A face built mostly from beta strands gives an antibody little to reach into. This one, on a Ralstonia sequence annotated as a transmembrane protein, mixes aromatic rings with arginines, histidines and threonines, so a binder has to cover greasy patches without stranding the polar groups between them. Nothing here was tested at the bench: the structures and all effects on binding are a model's predictions.

The target: MNISKTTGKKSVFFAIAATLALMASQAKSQTITGVDLTGQNDTQGCVRFFVNGHHYDVSAGQSTKVLYVASGSTFMASVFPSSGVCGGTATRNVWYTTNSVTHQTWLIR

The starting antibody Fv: VH: QVQLQESGPGLVKPSETLSLTCTVSGGSLNNGFWSWIRQPPGKGLEWIGYILMSEYTNYNPSLKSRVTISVDTAKNQFSLNLNSVTAADTAVYYCARLTLGALFSPDNKDEMDVWGQGTPVTVSS VL: DIVMTQSPLSLPVTPGEPASMSCRSSQSVEDEQGISRLDWYLQKPGQSPQLLIYLGSNRASGVSDRFSGSGSGTNFTLKISRVEAEDVGVYYCMQSLEPSLTFGPGTKVDIK

Predicted structure:
Amino acid sequence: MNISKTTGKKSVFFAIAATLALMASQAKSQTITGVDLTGQNDTQGCVRFFVNGHHYDVSAGQSTKVLYVASGSTFMASVFPSSGVCGGTATRNVWYTTNSVTHQTWLIR
Amino acid sequence: QVQLQESGPGLVKPSETLSLTCTVSGGSLNNGFWSWIRQPPGKGLEWIGYILMSEYTNYNPSLKSRVTISVDTAKNQFSLNLNSVTAADTAVYYCARLTLGALFSPDNKDEMDVWGQGTPVTVSS
Amino acid sequence: DIVMTQSPLSLPVTPGEPASMSCRSSQSVEDEQGISRLDWYLQKPGQSPQLLIYLGSNRASGVSDRFSGSGSGTNFTLKISRVEAEDVGVYYCMQSLEPSLTFGPGTKVDIK
């Protein structure tokens, strides 16, 4: 499944809307704010970023392309000992939860 | 709604390979930590390993030399092979999709862990 | 390897009363953003485990607000504000900070 809501929007809730939402049923108001994310590998090994059902293998000292992701999403990356190949057993997993900052760098050291 | 079902033999002879399959319905294998967990009689849970995105595995270090987890995408299944079993491998084996707090999908349908019912396996002569 | 321990291993409870149990890790299970990679599972008698609490303090979908998780670093607590009969079972903590996942030994909750 892909993120289908890519535009940032202000969520406008009037006091009347809160009352009507309770009576009209639970239509969830879901405002998903999109942000730009770059994964940056500042380790001596290879890093595999897992983002939105895709993976990006990034050699030591390199970065992913800019990835457009939802704010508040949590992603995982695996760190490998060899600098040019994401192979073998990961030495650690690292996690990143995006916030509302428009351009974010996930720096892995 | 995602459902998982273990299948395989309930009795395996010592030194042979235990082979189990987990059939996934109602979802794809692309998102989640597709895991095998076991529970010896009267004991706690032991994580065996997981496979991510049909390819990327991590295994319990104590079992790593004997374990392979793989995916059959065409059948929407993932499998466990555990080589050279002994009586210590007697357990109930569970398959599960673990999320570990990762959001692989923005629609939140994949936020919940899903477990199979478990399948008992006895290793005996 | 992160070793998980739990106490008590057996916890007799009375319905209507609160209950509390602990989980400790041999090293911090916090990630680089300070989020605890620690989950709690309940295995009711004869059932598969089910997720109760994820990432230290978040209730899984459909879990009663009688359950709460707290703690950080190496020390975590699961509380039940009012025990009910259906809360009987074994409670496991699990760390997911490392690529190798580790369960604690469990706390068995039984009615007195």
């Amino acid at each position: 499944m892909n993120i289908s809501k890519t535009t940032g929007k202000k969520s406008v809730f009037f006091a009347i809307a809160a009352t009507l939402a309770l009576m009209a049923s639970q239509a969830k108001s879901q405002t998903i704010t999109g942000v730009d994310l770059t994964g940056q590998n500042d380790t001596q090994g290879c890093v595999r970023f897992f983002v939105n059902g895709h993976h990006y293998d990034v050699s030591a000292g390199q970065s992913t392309k800019v990835l457009y992701v939802a704010s508040g999403s949590t992603f995982m990356a695996s760190v490998f000992p060899s600098s040019g190949v994401c192979g073998g057993t990961a030495t650690r997993n690292v996690w990143y939860t995006t916030n509302s900052v428009t351009h974010q760098t996930w720096l892995i050291r | 709604q995602v459902q998982l079902q273990e299948s395989g033999p309930g009795l395996v002879k010592p030194s042979e390979t235990l082979s189990l399959t987990c059939t996934v319905s109602g979802g794809s294998l692309n998102n989640g930590f597709w895991s095998w967990i076991r529970q010896p009689p009267g004991k706690g849970l032991e994580w065996i390993g997981y496979i991510l995105m049909s390819e990327y595995t991590n295994y319990n270090p104590s079992l790593k030399s004997r374990v392979t987890i793989s995916v059959d995408t065409a059948k929407n299944q993932f499998s466990l092979n555990l080589n050279s079993v002994t009586a210590a491998d007697t357990a109930v084996y569970y398959c599960a999709r673990l999320t570990l707090g990762a959001l692989f999908s923005p629609d939140n349908k994949d936020e919940m862990d899903v477990w199979g019912q478990g399948t008992p396996v006895t290793v005996s002569s | 390897d992160i070793v998980m321990t739990q106490s008590p291993l057996s916890l007799p409870v009375t319905p209507g009363e609160p209950a509390s149990m602990s989980c400790r890790s041999s090293q911090s299970v916090e990630d680089e953003q300070g989020i605890s990679r620690l989950d709690w599972y309940l295995q009711k008698p004869g059932q598969s485990p089910q997720l109760l609490i994820y990432l230290g303090s978040n209730r899984a979908s459909g879990v009663s607000d009688r359950f709460s998780g707290s703690g950080s670093g190496t020390n975590f607590t699961l509380k039940i504000s009012r025990v009910e009969a259906e809360d009987v079972g074994v409670y496991y903590c699990m760390q997911s900070l490392e690529p190798s996942l580790t369960f604690g030994p469990g706390t068995k909750v039984d009615i007195k």

Numbering runs sequentially along each chain, and binder residues are marked heavy or light.

The first mutant was light D31L, at a CDR-L1 aspartate that grazed target W95. The sequence containing it was predicted to bind more loosely. Leucine settled against W95, but neighboring light E32 lost its salt bridge to target R92, which may have outweighed the extra packing.

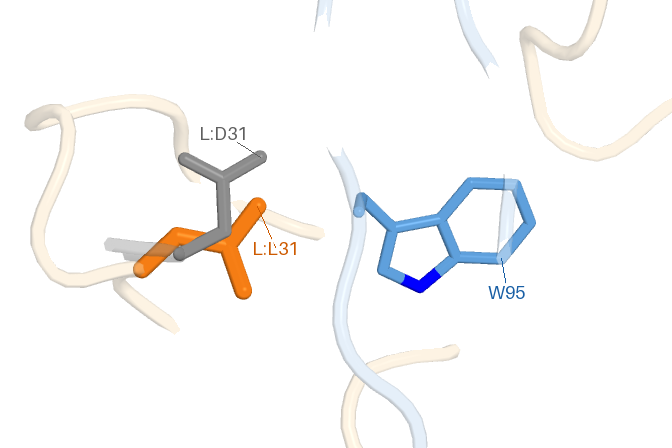
Light D31L beside target W95, with the old side chain gray, the new one orange and the target blue. Dashes in these pictures mark polar contacts in a single prediction; only those that persist from model to model count as bonds in the text.

Heavy N30Q lengthened a CDR-H1 side chain that had no lasting hold on the target. With it, the binder likely ranked alongside the running best. Glutamine only brushed target G53, apparently too lightly to matter.

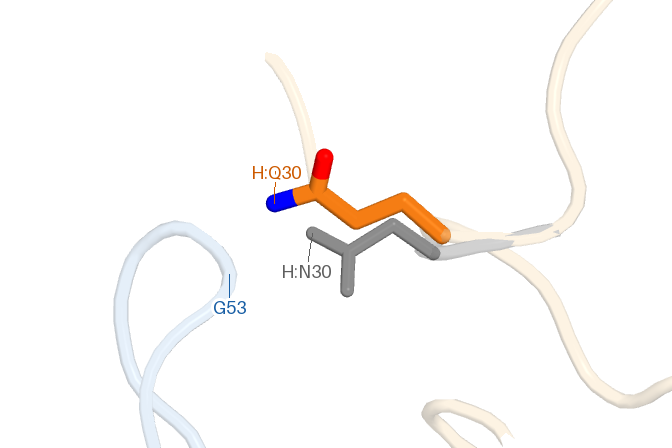
Heavy N30Q with target G53.

Next came heavy Y56R + light I35L. The CDR-H2 tyrosine lay against target R48, F50 and H55 and hydrogen-bonded to H55, while the isoleucine skimmed target T97. Honestly, this mutant looked like a big step backward in the predictions. The model could not place it reliably. Arginine near target R48 might be repelled, though neither swap was tested alone.

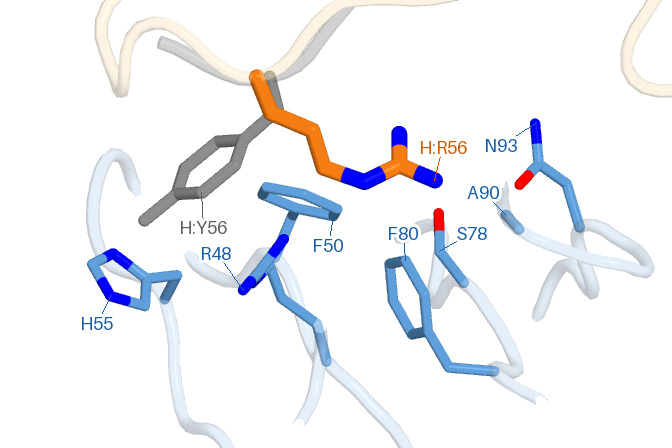
Heavy Y56R, laid onto the earlier design's pose, near target R48, F50 and H55.

Heavy Y56F removed only the hydroxyl from that same tyrosine. Upon this swap, the complex was predicted to form more readily, and the mutant became the running best. The ring kept all three packing partners without the hydrogen bond. Perhaps that bond never repaid the cost of pulling the hydroxyl out of water.

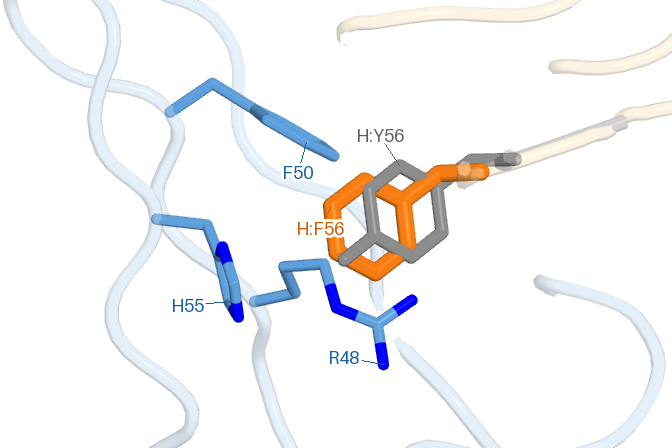
Heavy Y56F with target R48, F50 and H55.

Light Q33V + light I35Y changed two CDR-L1 residues. The glutamine rested on target Y96 and hydrogen-bonded to the backbone of target T97, which the isoleucine brushed. Predicted binding deteriorated. Both new side chains made only glancing contact, and the pose moved: light E32 picked up target V94, but heavy F33 and heavy L100 left target W95. Valine's inability to form that hydrogen bond may have contributed.

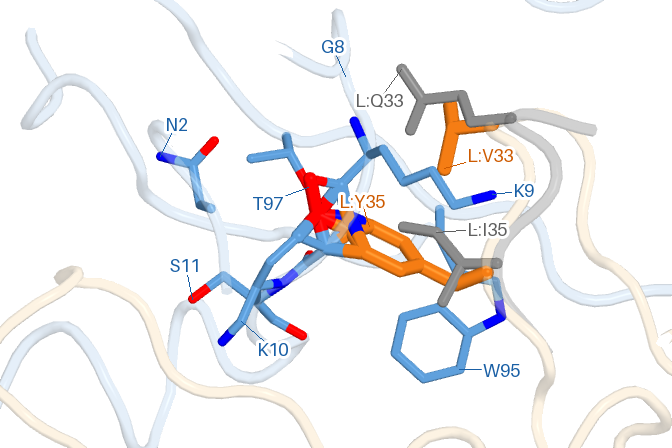
Light Q33V + light I35Y, with the old binder laid onto the new pose, near target residues including W95 and T97.

Heavy L100K + light P99F replaced a CDR-H3 leucine on target W95 and a CDR-L3 proline nestled against target A90, R92 and N93. The sequence containing both was predicted to bind far more loosely. Lysine still lay on W95, but phenylalanine only skimmed the proline's patch, and the shifted binder lost heavy F33's contact with W95. Either the added charge or the bulky ring could have been responsible.

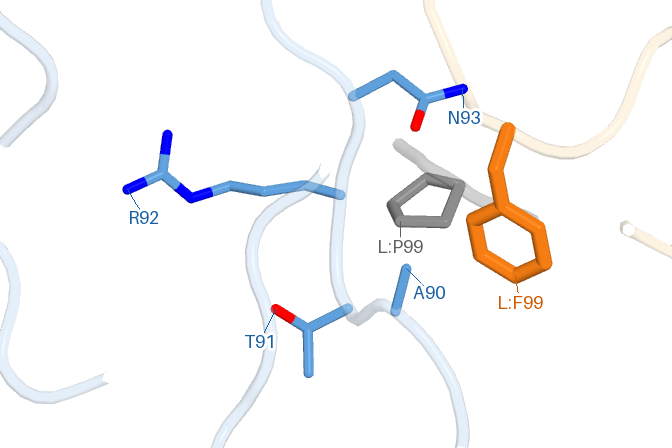
Light P99F with target A90, T91, R92 and N93.

Heavy N108E put a charge at a CDR-H3 position with no stable target contact. With it, the binder likely ranked level with the running best. Glutamate found no partner either, which probably explains the indifference.

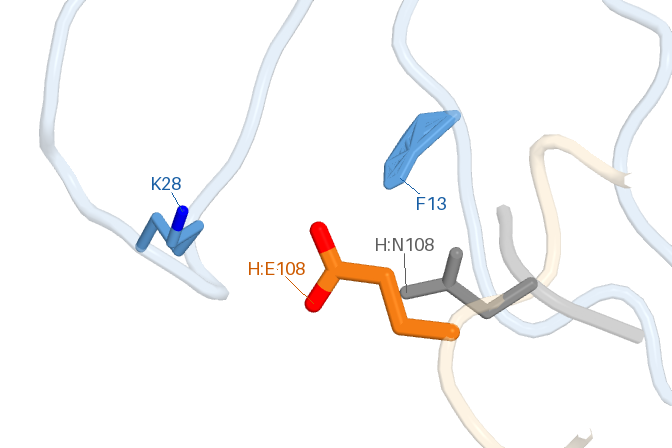
Heavy N108E with target F13 and K28.

Heavy F33L + heavy L100F moved a ring from one loop to another. Both original residues touched target W95, and the CDR-H1 phenylalanine also met target M76. The modelled mutant looked like a step backward. The new phenylalanine reached W95, but the new leucine held nothing and the pose changed, suggesting that a ring's placement matters here.

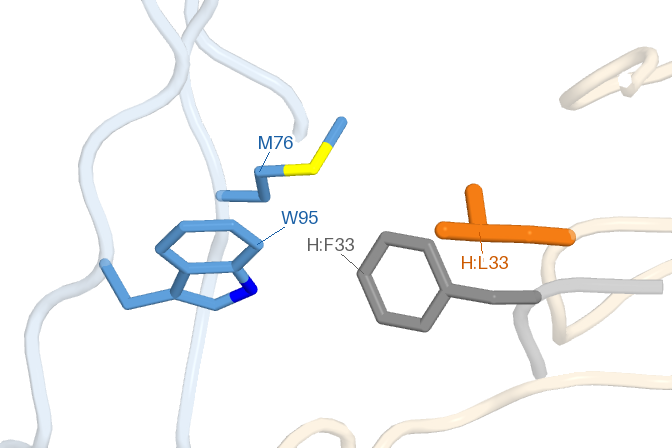
Heavy F33L with target M76 and W95.

Heavy E55Y + light D31I replaced two acids, the first grazing target H55 and the second by now packed against target W95. Upon these swaps, the complex was predicted to form much less readily. Tyrosine packed and hydrogen-bonded with H55, isoleucine stayed on W95, and light S96 gained a backbone hydrogen bond to W95. But the binder shifted, light P99 left target A90, and the salt bridge to target R92 broke. Both hydrophobic replacements of light D31 thus coincided with losing that bridge, hinting that the aspartate helps position its loop.

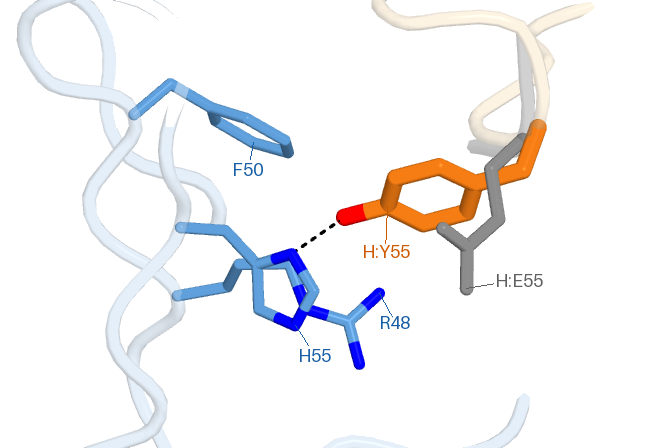
Heavy E55Y with target R48, F50 and H55.

Light P99A trimmed the proline that sat against target A90, R92 and N93. Computed binding deteriorated. Alanine kept the first two contacts but lost N93, so proline's compact ring, and possibly its stiff backbone, seemed to suit this spot.

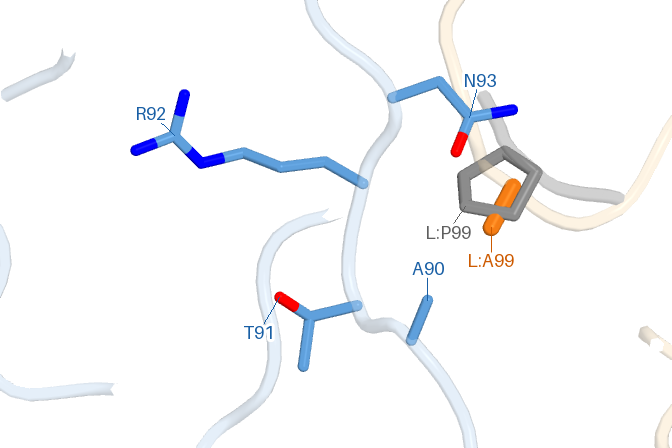
Light P99A with target A90, T91, R92 and N93.

Heavy L52N + heavy L100W exchanged the leucines resting on target F50 and W95, respectively. The sequence containing them was predicted to bind far more weakly. No trustworthy pose emerged, so any explanation is a guess: asparagine may be too polar for F50, or tryptophan too large beside W95.

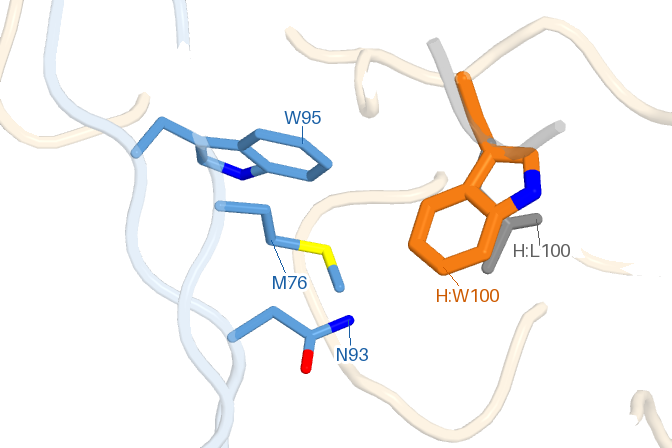
Heavy L100W with target M76, N93 and W95.

Light S96T added a methyl to a CDR-L3 serine at the fringe of target W95. With it, the binder likely ranked alongside the running best. Threonine stayed just as peripheral, presumably burying little new surface.

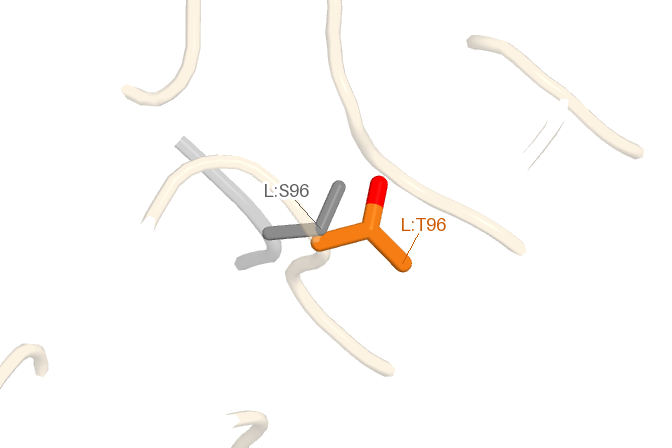
Light S96T, with no target residue close enough to draw.

Light S96D gave that same fringe serine a charge. Honestly, the prediction looked like a wash. Aspartate still only brushed target W95, but the pose moved. Heavy F104 gained a backbone-to-backbone hydrogen bond with target G53, while the R92 salt bridge and light P99's contact with target A90 disappeared. Gains and losses may have canceled.

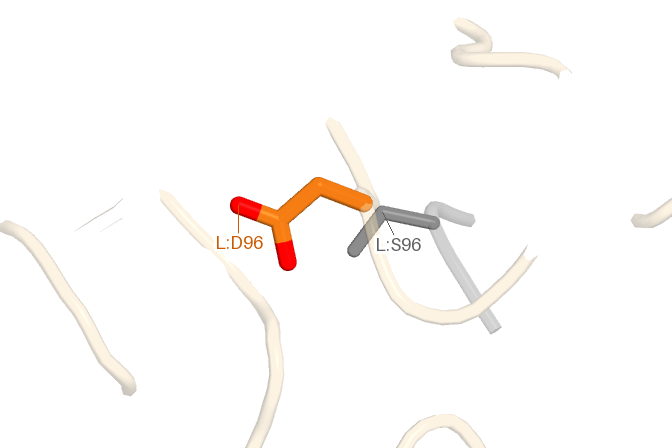
Light S96D, with no target residue near enough to show.

Heavy Y50F + heavy N58L stripped two polar groups from CDR-H2. The tyrosine hydrogen-bonded to target N93, and the asparagine grazed target A90 and N93. Upon these swaps, the complex was predicted to form about as readily. Neither replacement held the target, and the repositioned binder lost the R92 salt bridge, light D31's packing on target W95 and heavy K64's hydrogen bond to target T89. New contacts may have compensated: heavy A102 on target T74, light I35 on target T97, and a backbone hydrogen bond between light S96 and W95.

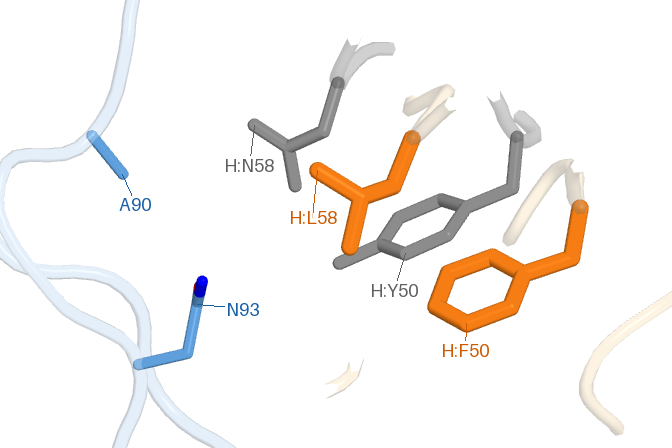
Heavy Y50F + heavy N58L with target A90 and N93.

Heavy A102G + light L97I altered both CDR3 loops. The alanine lightly touched target T74 and W95, and the leucine target N93 and W95. Predicted binding improved, and both swaps joined heavy Y56F in the running best. Glycine kept the same faint contacts, isoleucine brushed only N93, and light D31 stopped packing on W95. The contacts do not explain the gain, and neither swap can be credited alone.

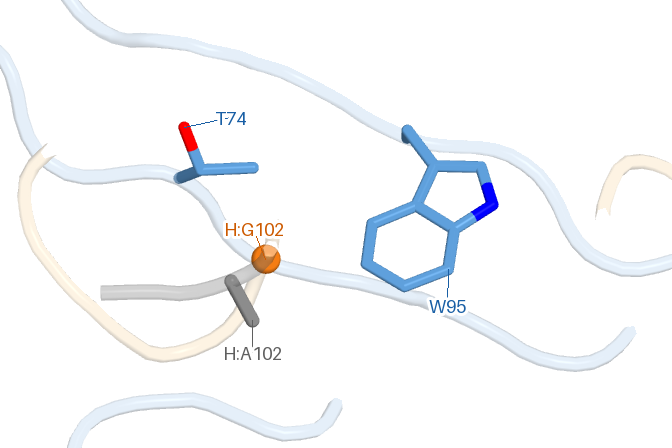
Heavy A102G with target T74 and W95.

Heavy F56Y restored the hydroxyl to the ring lying on target R48, F50 and H55. The sequence containing it was predicted to bind more loosely. The packing remained and the hydrogen bond to H55 returned, so in two backgrounds the hydroxyl appeared to cost more than it earned.

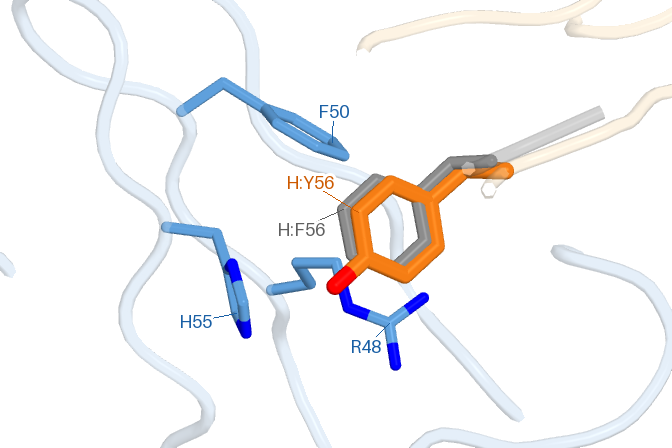
Heavy F56Y with target R48, F50 and H55.

The best design overall carried heavy Y56F + heavy A102G + light L97I. It was predicted to bind far better than the start, with moderate confidence in the modelled interface.

Its sequence: VH: QVQLQESGPGLVKPSETLSLTCTVSGGSLNNGFWSWIRQPPGKGLEWIGYILMSEFTNYNPSLKSRVTISVDTAKNQFSLNLNSVTAADTAVYYCARLTLGGLFSPDNKDEMDVWGQGTPVTVSS VL: DIVMTQSPLSLPVTPGEPASMSCRSSQSVEDEQGISRLDWYLQKPGQSPQLLIYLGSNRASGVSDRFSGSGSGTNFTLKISRVEAEDVGVYYCMQSIEPSLTFGPGTKVDIK

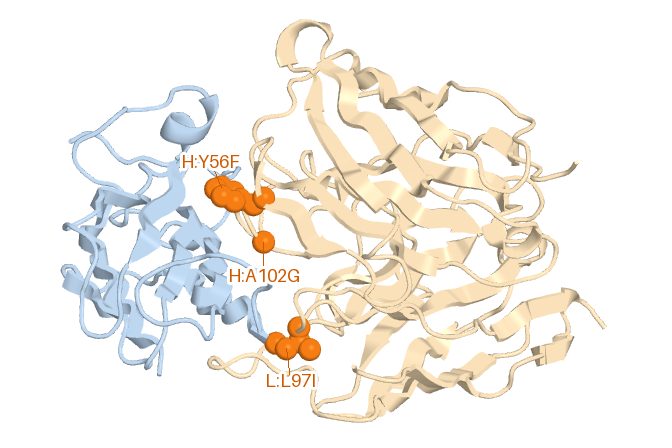
The final complex, target pale blue and binder pale orange, with side chains that differ from the start as orange spheres.

The predictions favor well-fitted nonpolar cover on two patches of this target. Around target F50, that means heavy L52, heavy M53 and, most clearly, phenylalanine over tyrosine at heavy 56. Around target W95, it means a ring at heavy 33 and leucine at heavy 100, joined by light R37. A compact proline at light 99 suits target A90 through N93, and glycine at heavy 102 with isoleucine at light 97 is favored as a pair.

Polar contacts complete the modelled interface: light E32 with target R92, light Q33 with the backbone of target T97, heavy Y50 with target N93, heavy K64 with target T89, and the backbones of heavy L103 and target T74. Some could be traded for other contacts, though without a predicted gain. The predictions argue against making light D31 hydrophobic or resizing light P99 and, less certainly because those swaps came in pairs, against adding charge, polarity or bulk on the aromatic patches.